Scientist: The target is a rhodanese domain-containing protein from Odontellaceae.

Target sequence: MDLSSKEEVRKAASDPRVVFIDVRSHEEVSLKSLKRPYIHAPCVVTECNRLEEEGEKLVPEKDVPIVLFCRSGRRASKAKEVLQGMGYTNIFNAGGITDLDHLFED

Starting antibody Fv, numbered sequentially along each chain: VH: QVQLQQPGTELVNPGASLKMSCKTSGYTFDDYNMHWVKQTPGQGLEWIGAINPYTGAKSYSQKFKGKATLTTDTSSSTAYMQLSSLTSEDSAVYYCARSENDAMAYWGQGTSVTVSS VL: QIVLTQSPSSLAVSVGEKVTLSCKSSQSLFYSPSHKNLLAWYQQKSGRSPKLLLHWASIRASGVPDRFTGSGSGTDFTLTISSVKAEDLAVYYCQQSEVFPYTFGGGTKLEIK

Colleague: Every structure and binding outcome here is predicted rather than measured.

Scientist: The first step makes light P33A and V99S. Pro33 rests against target His40, and Val99 grazes target His26. Is this variant predicted to bind more strongly?

Colleague: No, it appears comparable, so the start remains the running best. Ala33 touches target His40, Pro42 and Arg50, while Ser99 stays peripheral.

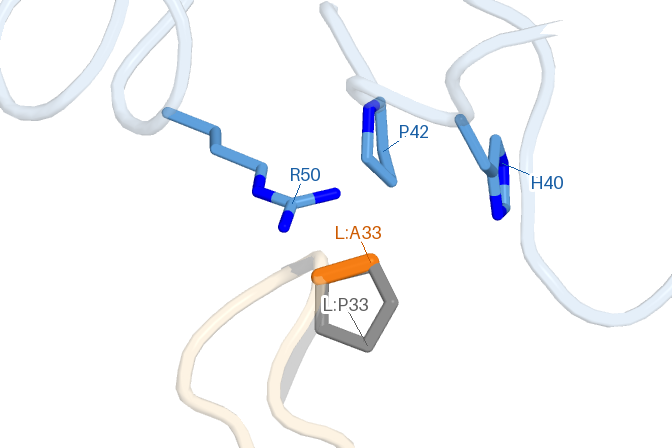
Light P33A near target His40, Pro42 and Arg50, with the old side chain gray, the new one orange and target residues blue. The close-ups each come from a single predicted structure, whose polar contacts are dashed; the text counts only contacts that most of the models share.

Scientist: Heavy Thr55 touches target Lys32, and light Tyr31 contacts and hydrogen-bonds to target His26 and His40. Are heavy T55Y and light Y31K together worth synthesizing for tighter binding?

Colleague: No, the prediction is weaker binding. Tyr55 additionally reaches target Ile97, but Lys31 loses its hydrogen bonds and leaves His40. Lysine may suit those histidines poorly, though either replacement could be responsible.

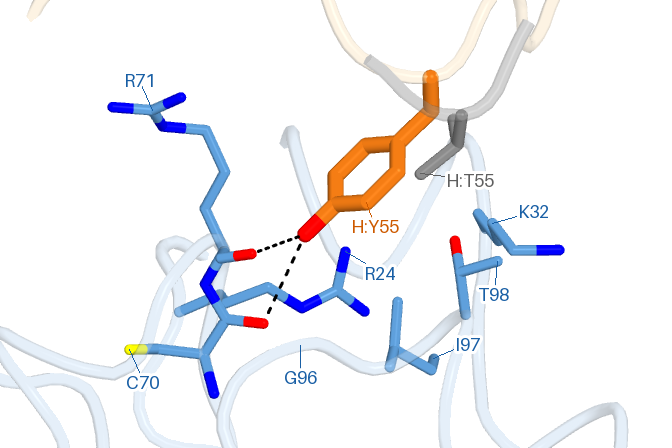
Heavy T55Y near target Lys32, Arg71 and Ile97.

Scientist: Is binding enhanced by light Y31N alone, replacing that same histidine-contacting tyrosine?

Colleague: No, predicted binding is essentially unaltered. Asn31 loses target His40 but still hydrogen-bonds to His26, and light Lys36 gains a salt bridge with target Glu47, which may compensate.

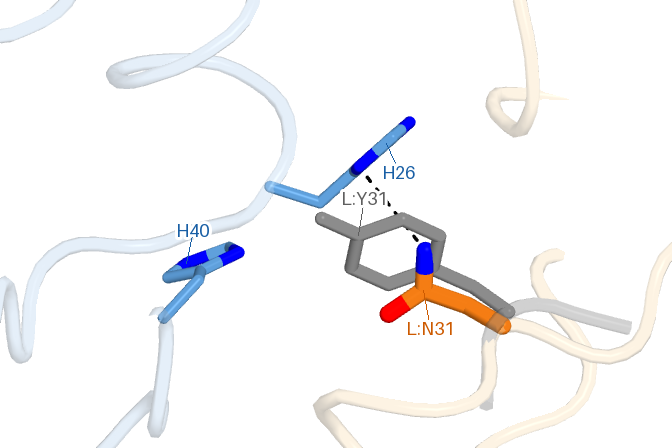
Light Y31N beside target His26 and His40.

Scientist: Heavy Tyr54 lies against target Arg71, and light Phe100 against target Ser30 and Leu31. Might heavy Y54I with light F100L bind more poorly?

Colleague: Yes, poorer binding is expected. Ile54 still meets Arg71, but Leu100 reaches only Ser30, and light Tyr102 loses its hydrogen bond to target Glu27. Arginine often favors an aromatic neighbor, so losing the ring at heavy 54 is one possible cause.

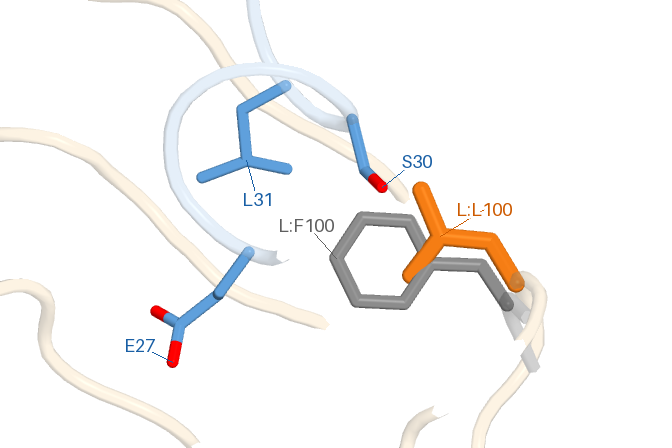
Light F100L near target Glu27, Ser30 and Leu31.

Scientist: Light Pro33 touches target His40, and light His35 hydrogen-bonds to target Glu54. Would light P33D with H35K disrupt binding?

Colleague: No, it looks undisturbed in the prediction. Asp33 forms a salt bridge with target Arg50, and Lys35 with Glu54, while light Tyr31 loses its hydrogen bond to target His26. The charge pairs may barely repay the cost of displacing water.

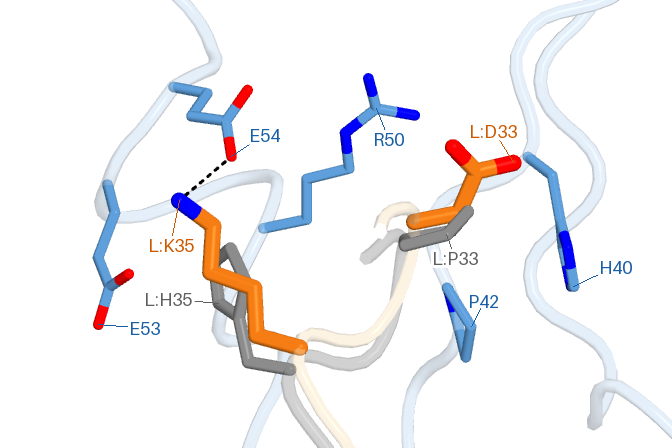
Light P33D and H35K near target His40, Arg50 and Glu54.

Scientist: Light Tyr31 engages target His26 and His40, and light Tyr102 hydrogen-bonds to target Glu27. Is light Y31I with Y102H predicted to bind more strongly?

Colleague: No, it appears to bind more weakly. Ile31 touches only His26, and His102 touches Glu27, neither making a hydrogen bond. Those lost bonds plausibly matter, but the blame cannot be divided.

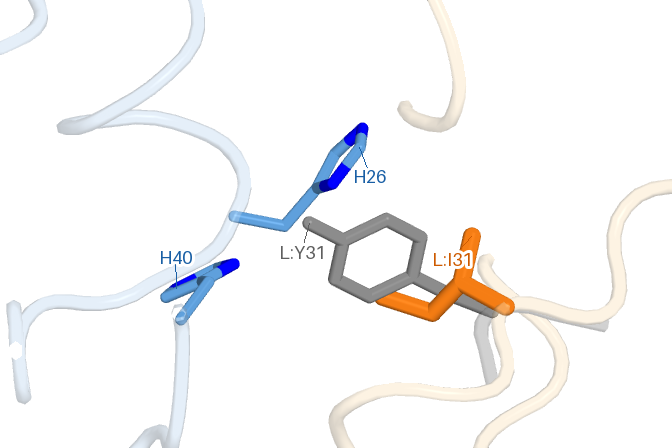
Light Y31I beside target His26 and His40.

Scientist: Heavy Asp102 only brushes target Ser25, His26 and Glu27. Is heavy D102E worth synthesizing?

Colleague: Yes, likely worth it: predicted binding improves, making this the running best. Glu102 hydrogen-bonds to the His26 backbone, probably because the extra methylene brings its carboxylate within reach. Light Pro33 also gains contact with target Arg50.

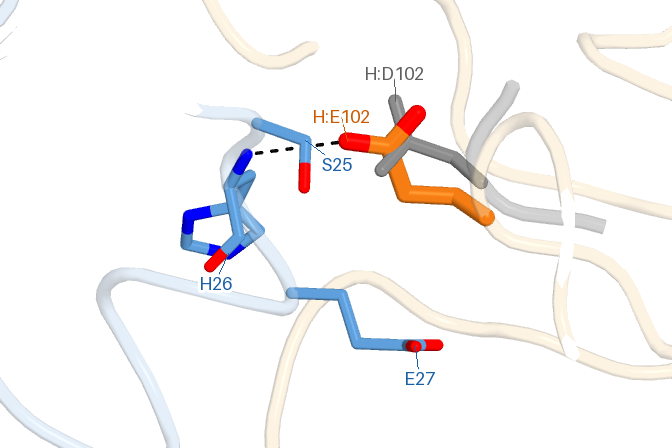
Heavy D102E beside target Ser25, His26 and Glu27.

Scientist: Light Glu98 hydrogen-bonds to target His26 through its own backbone. Does light E98N enhance binding?

Colleague: No, the computed binding is essentially unaltered, so it is not kept. Asn98 preserves that bond, as one might expect of a main-chain interaction.

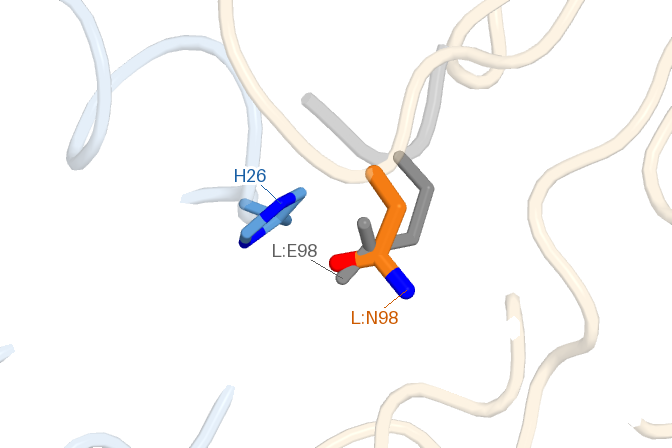
Light E98N beside target His26.

Scientist: Light Y31F removes the hydroxyl from the tyrosine that hydrogen-bonds to target His26 and His40. Should we expect poorer binding?

Colleague: No, predicted binding is similar. Phe31 lies against both histidines without hydrogen bonds. With the asparagine result, this suggests that either a ring or a suitable polar contact can serve here.

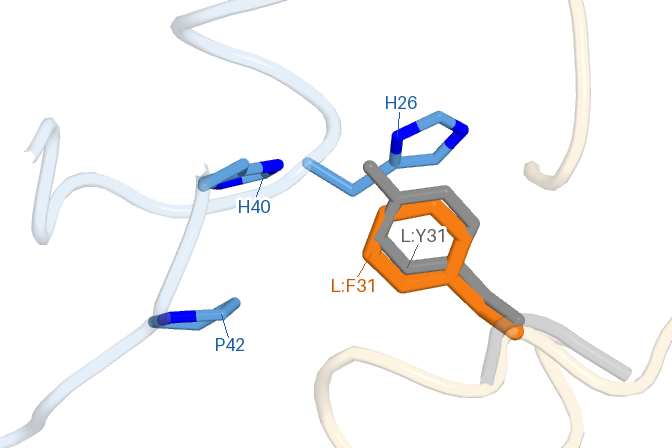
Light Y31F near target His26, His40 and Pro42.

Scientist: Heavy Ser59 grazes target Leu31, and heavy Glu102 bonds to the backbone of target His26. Would heavy S59N with E102Y disrupt binding?

Colleague: Yes, predicted binding is severely disrupted. The complex cannot be placed reliably, so there are no contacts to interpret. Swapping the carboxylate for a bulky ring is a plausible cause, but S59N is not excluded.

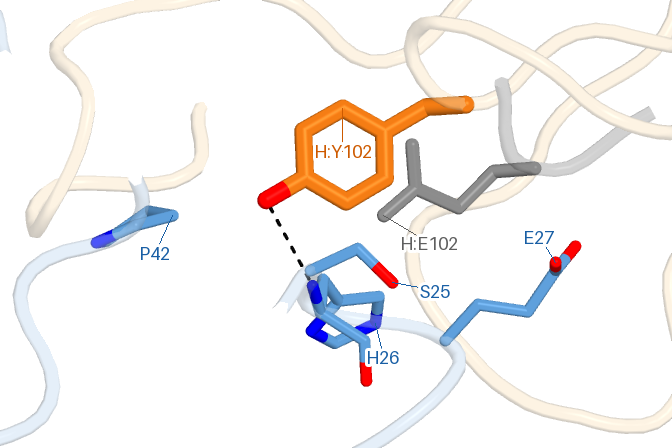
Heavy E102Y with target Ser25, His26, Glu27 and Pro42.

Scientist: Light Tyr102 leans on target Glu27 and hydrogen-bonds to it. Is light Y102S predicted to bind more strongly?

Colleague: No, it appears weaker. Ser102 makes no lasting target contact, presumably being too short to deliver its hydroxyl. Hydrogen bonds gained from light His35 to target Glu54 and from the light Ser97 backbone to target His26 apparently do not compensate.

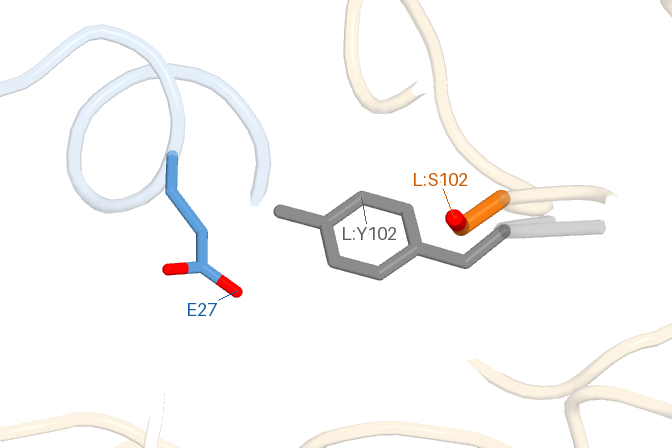
Light Y102S near target Glu27.

Scientist: Light Leu38 touches target His26, which the backbone of light Glu98 also bonds to. Is light L38Y with E98N worth synthesizing?

Colleague: Yes, it is expected to bind better and becomes the running best. Tyr38 lies against His26, and Asn98 adds a side-chain hydrogen bond to it, although light Tyr31 loses its own. Heavy Glu102 also bonds to the target Glu27 backbone. Since E98N alone is neutral, Tyr38 seems to matter, by itself or in partnership with Asn98.

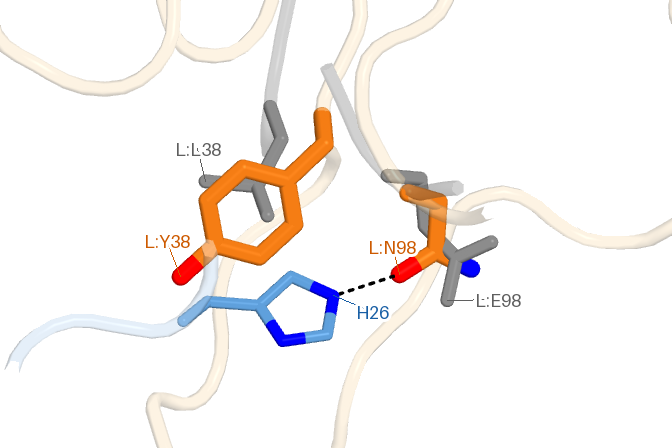
Light E98N and L38Y around target His26.

Scientist: Light Phe100 covers target Ser30 and Leu31. Is binding enhanced by light F100Y?

Colleague: No, the prediction has it diminished. Tyr100 keeps those contacts, while light Tyr102 loses target Glu27. The added hydroxyl may be awkward to accommodate, but the contacts do not settle the cause.

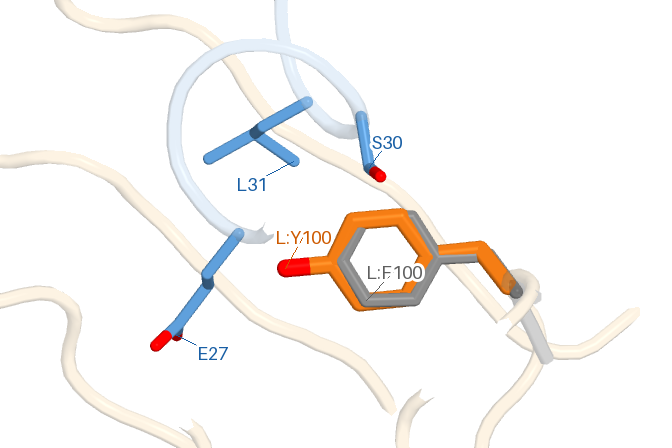
Light F100Y near target Glu27, Ser30 and Leu31.

Scientist: Heavy Tyr32 has no consistent contact with the target. Might heavy Y32N bind more poorly?

Colleague: No, the modelled binding is similar. Asn32 also stays clear of the target, which probably explains the indifference.

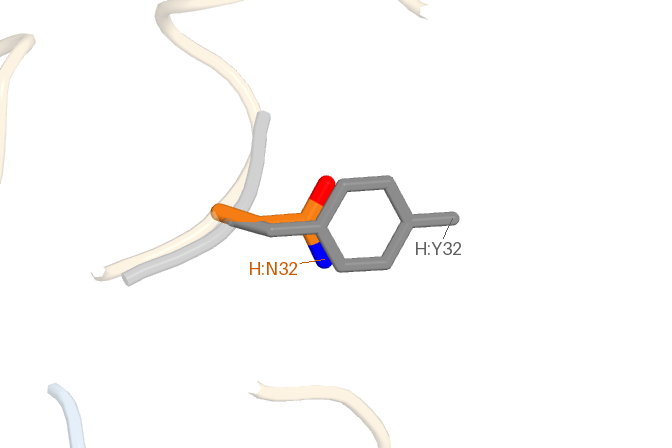
Heavy Y32N, with no target residue close enough to draw.

Scientist: Heavy Tyr54 rests on target Arg71, and heavy Lys58 skims target Leu31. Would heavy Y54Q with K58L disrupt binding?

Colleague: Yes, weaker binding is predicted. Gln54 hydrogen-bonds to the Arg71 backbone, Leu58 remains marginal, and heavy Asn33 no longer sits snugly against target Glu27. A hydrogen bond may be a poor substitute for the ring, though K58L could contribute.

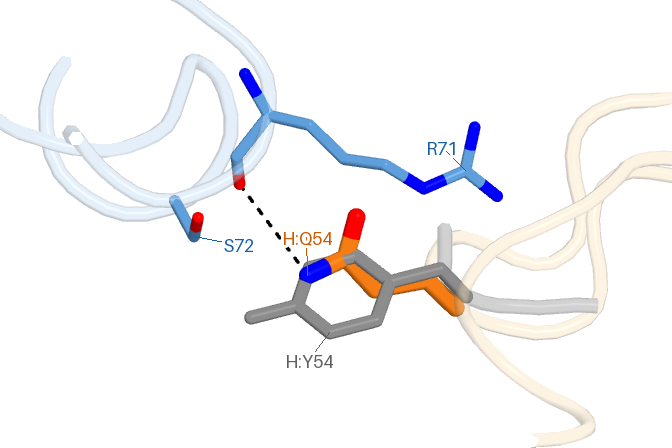
Heavy Y54Q beside target Arg71 and Ser72.

Scientist: Heavy Tyr54 still meets target Arg71, and light Pro33 touches target His40 and Arg50. Is heavy Y54D with light P33D predicted to bind more strongly?

Colleague: No, it appears weaker. Light Asp33 pairs with Arg50, but Asp54 hardly reaches Arg71, and heavy Asp31 loses its salt bridge to that arginine. Every variant lacking Tyr54 fares worse, suggesting the ring matters, although each carries another replacement.

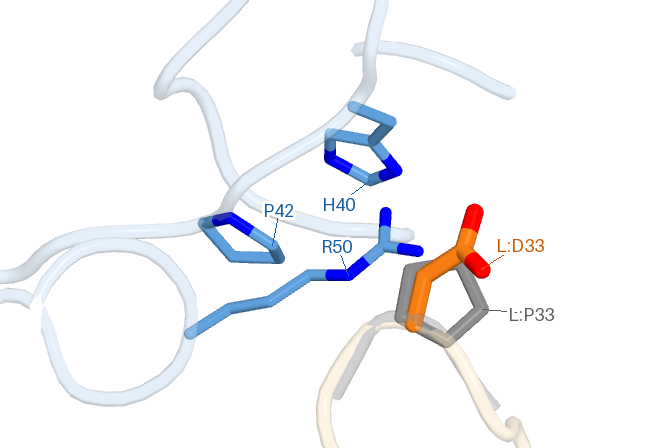
Light P33D near target His40, Pro42 and Arg50.

Scientist: Heavy Asn52 now just grazes target Leu31, while light Phe100 touches target Ser30 and Leu31. Is heavy N52Q with light F100L worth synthesizing?

Colleague: Yes, predicted binding improves, and it becomes the running best. The longer Gln52 lies against Leu31 and hydrogen-bonds to the target Glu28 backbone, while heavy Tyr54 gains hydrogen bonds to target Arg24 and Glu28. Leu100 touches only Ser30, and light Tyr102 loses target Glu27, so that contact is evidently dispensable here. Gln52 may take over covering Leu31, but neither replacement is isolated.

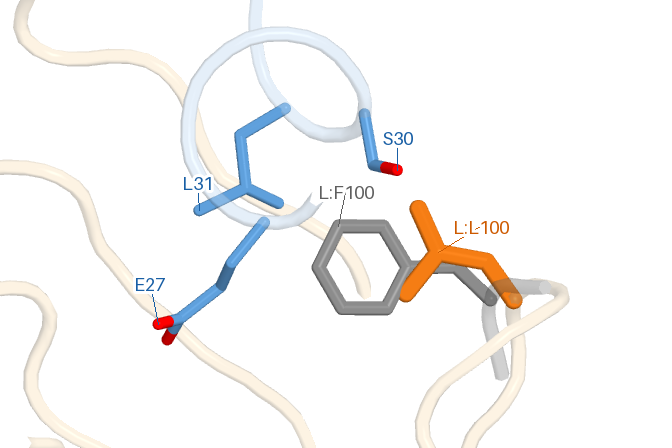
Light F100L near target Glu27, Ser30 and Leu31.

Scientist: Which design is best overall?

Colleague: That one, with heavy N52Q and D102E plus light L38Y, E98N and F100L. It is predicted to bind far better than the start, with a confidently modelled interface.

Final sequence: VH: QVQLQQPGTELVNPGASLKMSCKTSGYTFDDYNMHWVKQTPGQGLEWIGAIQPYTGAKSYSQKFKGKATLTTDTSSSTAYMQLSSLTSEDSAVYYCARSENEAMAYWGQGTSVTVSS VL: QIVLTQSPSSLAVSVGEKVTLSCKSSQSLFYSPSHKNYLAWYQQKSGRSPKLLLHWASIRASGVPDRFTGSGSGTDFTLTISSVKAEDLAVYYCQQSNVLPYTFGGGTKLEIK

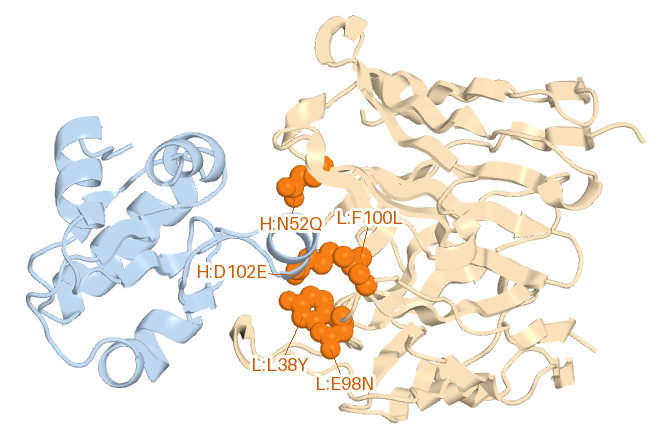
The final complex, with the target pale blue, the binder pale orange and side chains that differ from the start as orange spheres.

Scientist: What does this target want from a binder?

Colleague: The predictions favor surrounding target His26 and Glu27. Heavy Asn33, His35 and Ser99 hydrogen-bond to Glu27, and heavy 102 does best with a glutamate long enough to reach the backbone there. His26 suits aromatic neighbors at light 31 and 38 and an amide at light 98, though light 31 also tolerates asparagine.

Further along, they favor heavy Gln52 against target Glu28 and Leu31, paired with light Leu100 at target Ser30. Target Arg71 suits the ring of heavy Tyr54 and the charge of heavy Asp31.

They argue against serine at light 102 and tyrosine at light 100, and, less certainly because those replacements come in pairs, against removing heavy Tyr54 or putting tyrosine at heavy 102. Extra salt bridges from light 33 and 35 bring no predicted gain.